Q: What surface does this minibinder cover on its target, a bacterial molybdenum cofactor carrier?

The target sequence is: MASKKKTNCQPSCLGLRCIVSGGQTGVDQAALDVAIELGISHGGWCPKGRISEAGRIDSKYRLSEMPTPDYAARTQRNVLDSDGTLILYQHRLQGGTALTWRYAQLLDKPRLRVRIDQTIAYSEIVEWILKHKIGVLNVAGPRASSDPQLYQRARSTLLKLLRTSPGLFS

The 71-residue starting binder is: NEEENLTPEEREERRRFYRKIRERFVKFLATPEDDDDPEVLKFKKEAIKKLDSSDEEAVELLLKLLTEFYQ

This is the structural model for those sequences.
Amino acid sequence: MASKKKTNCQPSCLGLRCIVSGGQTGVDQAALDVAIELGISHGGWCPKGRISEAGRIDSKYRLSEMPTPDYAARTQRNVLDSDGTLILYQHRLQGGTALTWRYAQLLDKPRLRVRIDQTIAYSEIVEWILKHKIGVLNVAGPRASSDPQLYQRARSTLLKLLRTSPGLFS
Amino acid sequence: NEEENLTPEEREERRRFYRKIRERFVKFLATPEDDDDPEVLKFKKEAIKKLDSSDEEAVELLLKLLTEFYQ
Repeated sequence: MASKKKTNCQPSCLGLRCIVSGGQTGVDQAALDVAIELGISHGGWCPKGRISEAGRIDSKYRLSEMPTPDYAARTQRNVLDSDGTLILYQHRLQGGTALTWRYAQLLDKPRLRVRIDQTIAYSEIVEWILKHKIGVLNVAGPRASSDPQLYQRARSTLLKLLRTSPGLFS
Repeated sequence: NEEENLTPEEREERRRFYRKIRERFVKFLATPEDDDDPEVLKFKKEAIKKLDSSDEEAVELLLKLLTEFYQ
């Protein structure tokens, strides 16, 4: 569950109150790191034991533990407890990222998928966030082991998205 | 136990939520999509056969099956 503490959100944060993820390496942690860097509140559900591909999730990430270590359970909860899910991926949806995509569809939650290994239509992301009045944004995507450039691409994408005034993408 | 003390209104809201989600699952399972290969079509056929319980139980089962399919 996302924290309700006061945030130092900058005007170019698209009205976001909180960024959440599951705390996994790769896209999940890129999203949390960007939120911390920009002063946006962050949160989300992680597996019991704060497990990730790289071991115990760093305590700087203020995540709530599920009662189970099951990755799928915390994924479902993050979809349900957010206003919408943004998926950042490369090549094609597969594995847990594809599962997240279907959870959002079937649980009737706003969703958008963006390939970050090609030119990104930032205006489409901005329009989607504003259209659905997303305050709590769930960010999902592959883990770092899928591609050594994944984390940095996800981080760069989110920084550009969240630092730039919406009108500058036109 | 594990059951929460829900008000009548909260119980009704929960029932509506699960009914809505079950309906979305049924539509998904009954509707071929443009990226459905034979394995996906088989999954859809088999999963829809398991929809003979309460809305909440059906949704929990279907989420479990979906999870196993994508692993």

A: Mainly a helical face, where the target's Leu99, Tyr103, Leu106 and Leu107 lie beside charged Arg102 and Asp108. The binder meets it with its first and third helices and a loop. All structures and binding effects here are computed rather than measured.

Q: What happens with binder edits Glu33 to Asp and Thr67 to Glu?

A: Predicted affinity falls sharply. Originally, loop residue Glu33 forms a salt bridge with target Arg102, while Thr67, on the third helix, touches target Ala72 and Leu99 and hydrogen-bonds to Tyr103. The new design cannot be placed reliably, leaving the cause unclear.

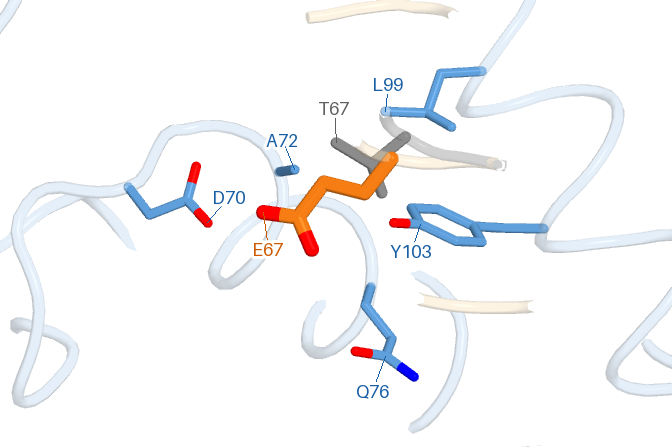
Thr67 to Glu, old side chain gray and new orange, with target Ala72, Leu99 and Tyr103 in blue. Here and below, any dashes link polar atoms that lie close in one sampled model; the text goes by what most predictions agree on, which may be fewer bonds.

Q: And Lys20 to Val with Arg24 to Ile?

A: This is expected to be a much weaker binder. Both original first-helix residues pair with target Asp108, and Arg24 hydrogen-bonds to target Gln105's backbone. The new arrangement is uncertain, but hydrocarbon side chains can supply neither interaction.

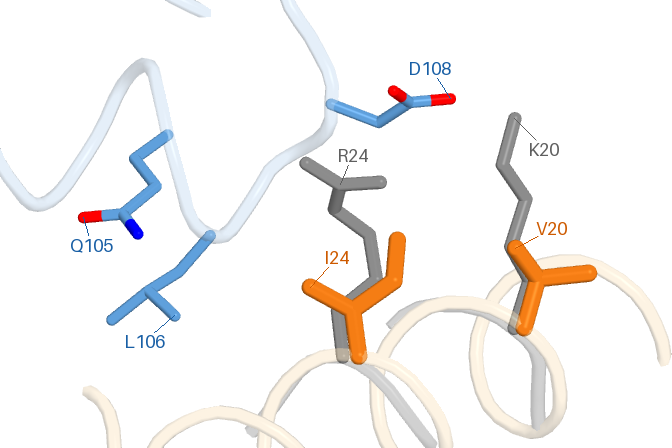
Lys20 to Val and Arg24 to Ile, overlaid on the earlier pose near target Gln105 and Asp108.

Q: What about Phe28 to Asn with Glu33 to Leu?

A: The calculation strongly disfavors it. Phe28, on the first helix, normally rests against target Arg102 and Leu106. No dependable pose emerges; making that spot polar while removing Glu33's charge plausibly costs both packing and attraction.

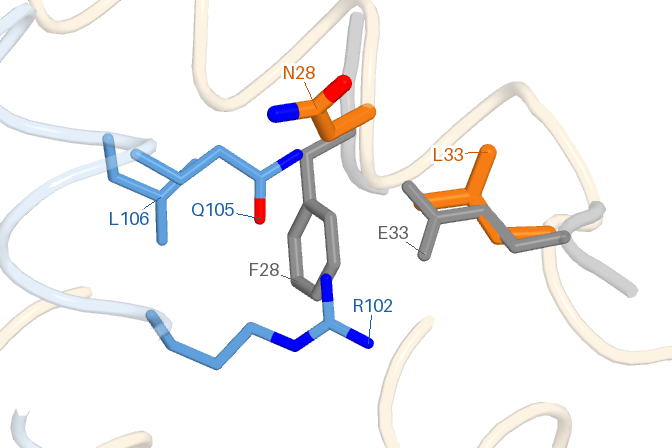
Phe28 to Asn and Glu33 to Leu, overlaid on the earlier pose near target Arg102 and Leu106.

Q: Ile21 to Val and Phe28 to Ala?

A: Predicted affinity is far lower. Ile21 ordinarily touches target Leu107. Both edits shrink nonpolar side chains and may leave gaps, though there is no trustworthy structure to check.

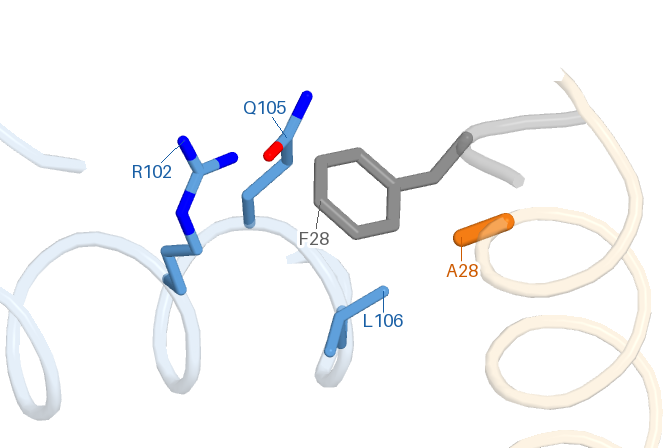
Phe28 to Ala beside target Arg102 and Leu106.

Q: How do Asp35 to Ile and Pro38 to Glu fare?

A: Predicted affinity is about unchanged, so the start remains the best design so far. In the loop, Ile35 leans on target Arg102, which Asp35 only grazes; position 38 makes no lasting contact either way. Possibly offsetting this, binder Lys20 and Ile21 lose target Asp108 and Leu107.

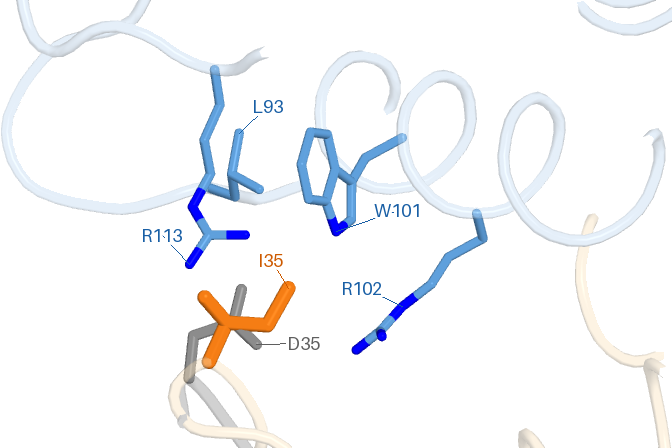
Asp35 to Ile near target Trp101 and Arg102, with the old binder overlaid on the new pose.

Q: Phe28 to Tyr with Tyr70 to His?

A: By the model, this is much less likely to bind. Tyr70, on the third helix, originally covers target Ala98, Leu99 and Arg102. Histidine's smaller ring or the added hydroxyl at 28 could be responsible, but the pose is unresolved.

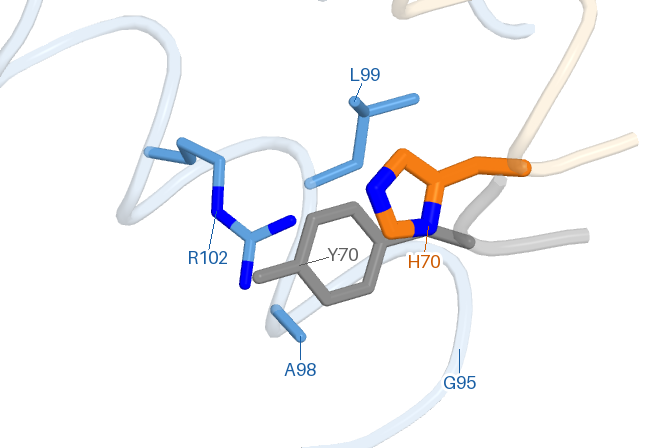
Tyr70 to His beside target Ala98, Leu99 and Arg102.

Q: And Phe25 to Tyr with Phe28 to Leu?

A: Predicted affinity falls steeply. Both phenylalanines lie against target Leu106. Changing their polarity and shape may disturb that patch, although the new contacts cannot be established.

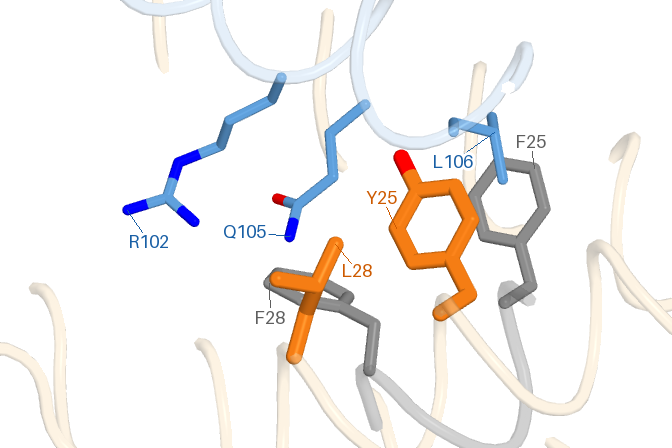
Phe25 to Tyr and Phe28 to Leu near target Arg102 and Leu106.

Q: What does Phe28 to Met do?

A: Predicted affinity rises greatly, making this the best design so far. Met28 lies against target Arg102 and Gln105 instead of Arg102 and Leu106; its flexible, unbranched chain may fit better than a ring. Binder Arg24 trades its backbone bond at target Gln105 for packing on Leu106. The gain comes despite binder Lys20 losing target Asp108 and binder Lys44 approaching the target's like-charged Arg102.

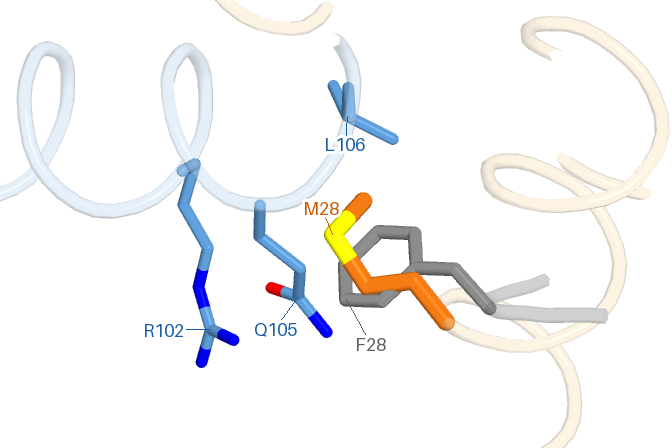
Phe28 to Met beside target Arg102, Gln105 and Leu106.

Q: Keeping Met28, what about Ile21 to Arg and Thr67 to Met?

A: A far weaker binder is expected. Beforehand, Ile21 only brushes target Leu106 and Leu107, and Thr67 hydrogen-bonds to target Tyr103. A charge beside leucines or the loss of threonine's hydroxyl might hurt, but no reliable pose distinguishes these.

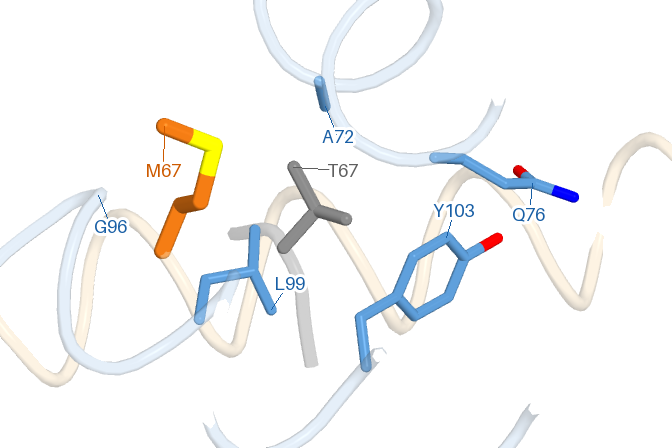
Thr67 to Met near target Leu99 and Tyr103.

Q: Asp35 to Ile with Val40 to Phe?

A: The calculation favors this design, and both edits carry forward. On the second helix, Phe40 reaches target Arg102, which valine does not; aromatic rings suit arginine's flat end. Position 35 has no stable contact before or after. The binder also shifts: its Thr31 hydrogen-bonds to target Gln105, and its Asp34 pairs with target Arg102 and Arg113 as its Glu33 lets go. Neither edit can take sole credit.

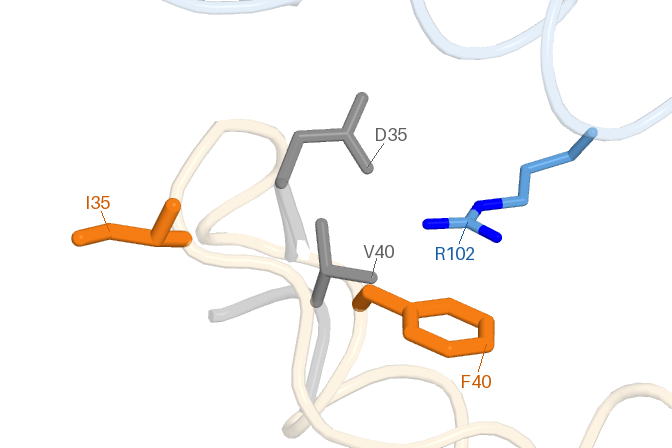
Val40 to Phe and Asp35 to Ile near target Arg102, with the old binder overlaid on the new pose.

Q: What follows from Arg24 to Asn and Glu33 to Asp?

A: Predicted affinity is much lower. Asn24 keeps arginine's packing and backbone hydrogen bond at target Leu106, and Asp33 gains a salt bridge to target Arg102. However, binder Met28 and Asp34 lose that arginine and binder Thr31 loses target Gln105, which may outweigh the gains.

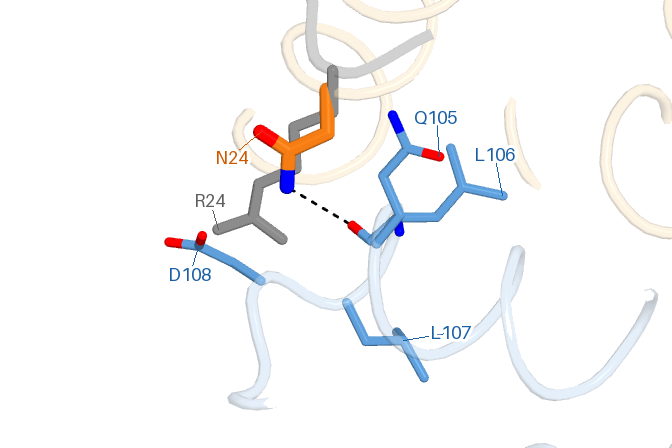
Arg24 to Asn near target Leu106 and Asp108.

Q: And Glu33 to Asp with Asp34 to Pro?

A: Predicted affinity is higher, and this becomes the best design so far. Where Glu33 is disengaged, Asp33 hydrogen-bonds to target Trp101 and pairs with Arg102 and Arg111. Binder Pro34 gives up aspartate's salt bridges, the pose shifts, and binder Ile35 settles against target Leu93 and Trp101. Proline may stiffen the loop so that the shorter acid faces the arginines, which would explain why Asp33 is insufficient in earlier designs.

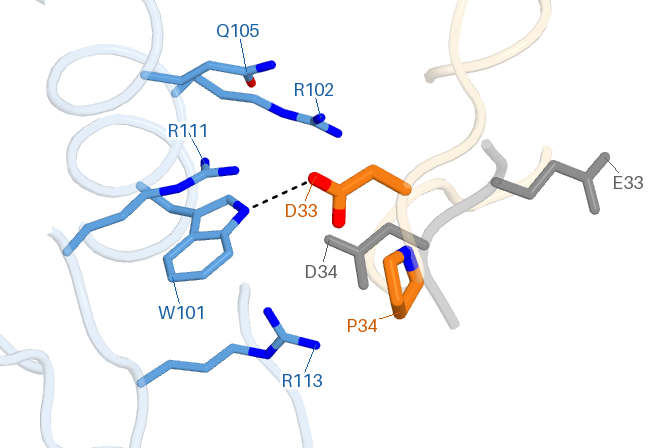
Glu33 to Asp and Asp34 to Pro near target Trp101, Arg102, Arg111 and Arg113.

Q: From there, Ile21 to Leu and Ala30 to Thr?

A: The pair is heavily disfavored by the calculation. Leu21 meets target Leu106 more fully, and position 30 stays off the interface. The cost may lie in the binder's loop, where Asp33 loses target Arg111 and Ile35 loses target Leu93 and Arg102.

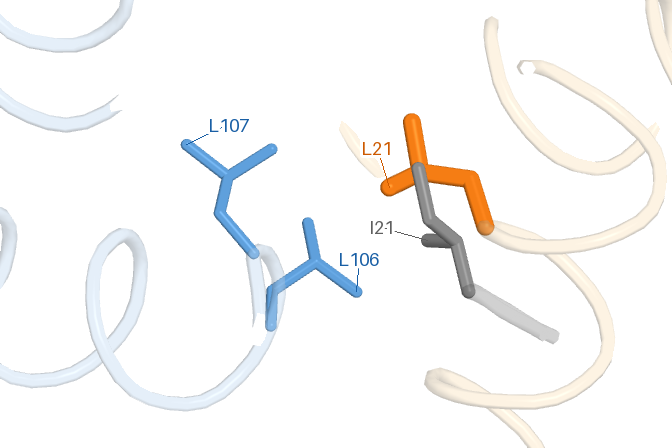
Ile21 to Leu beside target Leu106 and Leu107.

Q: Arg24 to Asn with Thr67 to Glu?

A: Predicted affinity holds roughly level, and neither edit is kept. Asn24 retains target Leu106 but loses Asp108. Binder Glu67 preserves the hydrogen bond to target Tyr103 and adds packing there and on Ala72, while nearing the target's like-charged Asp70. Gains and losses may cancel.

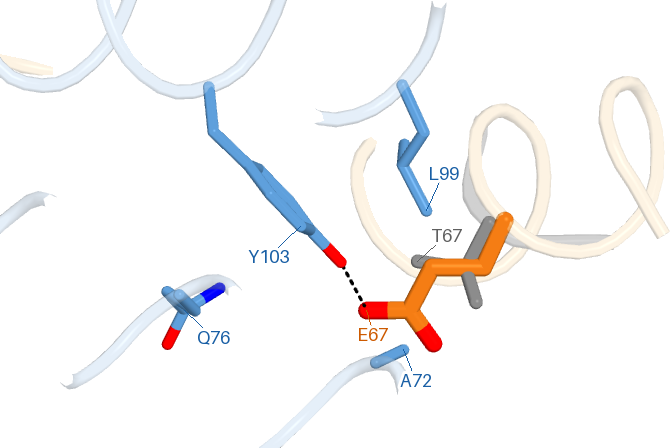
Thr67 to Glu beside target Ala72, Leu99 and Tyr103.

Q: What about Arg24 to Asn with Glu60 to Lys?

A: This is far less likely to bind, by the model. Asn24 again loses target Asp108, and the binder's loop loses target Arg111 and Leu93. Position 60, on the third helix, has no persistent contact with either charge, so its role is unexplained.

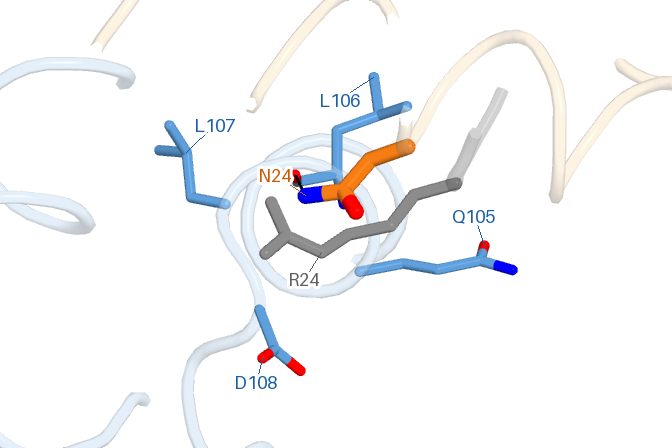
Arg24 to Asn beside target Leu106 and Asp108.

Q: Thr7 to Ser and Ile21 to Leu?

A: Predicted affinity falls a long way. Loop position 7 stays clear of the target. Leu21 again gains packing on target Leu106 while binder Asp33 and Ile35 lose target Arg111 and Leu93. The repetition suggests leucine unsettles the fit, though no design isolates it.

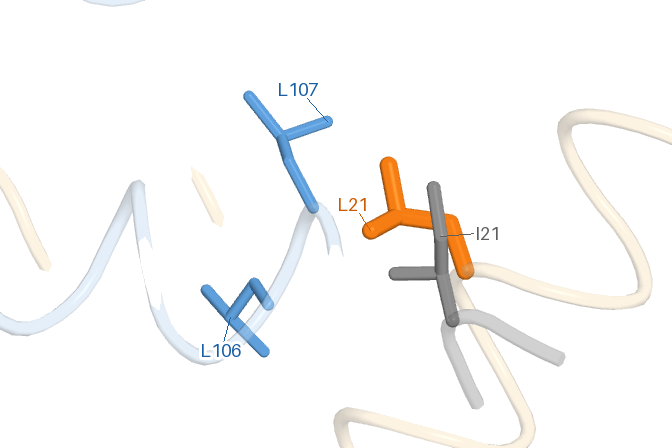
Ile21 to Leu near target Leu106 and Leu107.

Q: How does Leu66 to Ile fare?

A: It is expected to be a much weaker binder. Either side chain reaches target Leu99 and Arg102 from the third helix. Yet binder Asp33 loses target Arg111, and binder Ile35 loses target Leu93 and Arg102, although binder Asp37 gains a bridge to the latter. Branching nearer the backbone may alter how the binder sits.

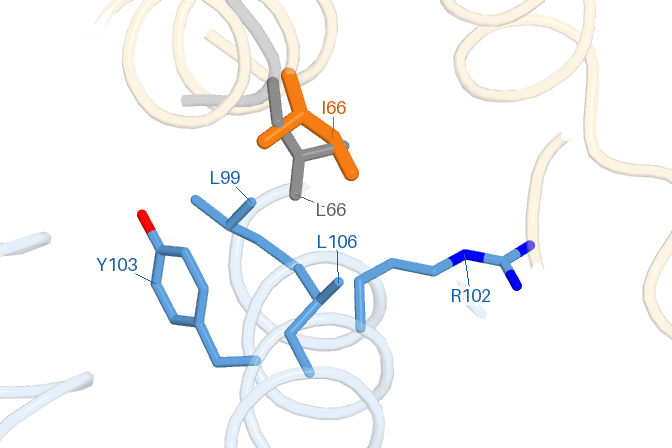
Leu66 to Ile beside target Leu99 and Arg102.

Q: And Phe17 to Met with Arg24 to Phe?

A: Predicted affinity is far lower. Before the edits, first-helix Phe17 touches target Leu107, while binder Arg24 engages target Asp108 and Leu106's backbone. Phenylalanine cannot replace those polar bonds, a possible cause, though the new pose is uncertain.

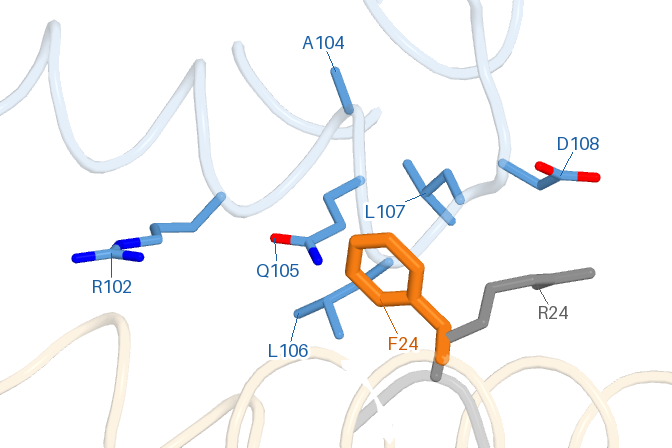
Arg24 to Phe, overlaid on the earlier pose near target Leu106 and Asp108.

Q: Which design is best overall?

A: The one combining Phe28 to Met, Glu33 to Asp, Asp34 to Pro, Asp35 to Ile and Val40 to Phe. Its predicted affinity is far higher than the start's, and its interface is modelled with confidence.

Its sequence is: NEEENLTPEEREERRRFYRKIRERFVKMLATPDPIDDPEFLKFKKEAIKKLDSSDEEAVELLLKLLTEFYQ

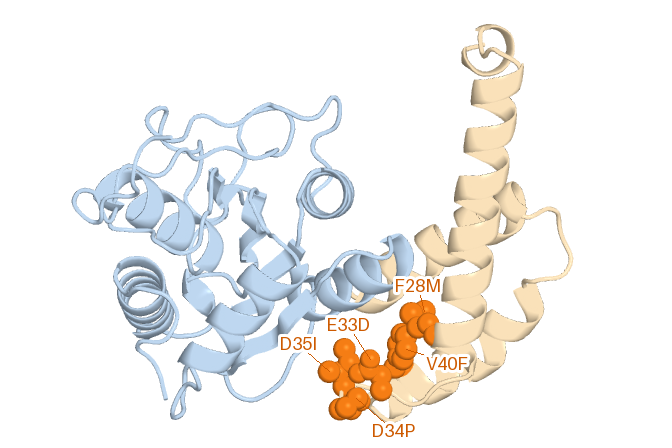
The whole final complex, target pale blue and binder pale orange, with side chains that differ from the start as orange spheres.

Q: What does this target want from a binder?

A: The predictions favor surrounding target Arg102, with packing from the binder's flexible Met28, aliphatic Ile35 and Leu66, and aromatic Phe40 and Tyr70, plus negative charge from its Asp33 and Asp36. Met28 is the only gain traced to a single edit. With Pro34 between them, binder Asp33 and Ile35 extend the interface toward target Trp101, Arg111 and Leu93.

Along the helices, the favored design sets nonpolar Phe17, Phe25 and Leu63 against target Leu107, Leu106 and Tyr103 respectively. Binder positions 24 and 67 suit hydrogen-bonding side chains: Arg and Thr, or about equally Asn and Glu together.

The calculation disfavors Ile66 and, in paired edits, Leu21, nonpolar residues at 24 or 67, and Ala, Asn, Leu or Tyr at 28. It also suggests avoiding extra local packing that costs the loop its contacts.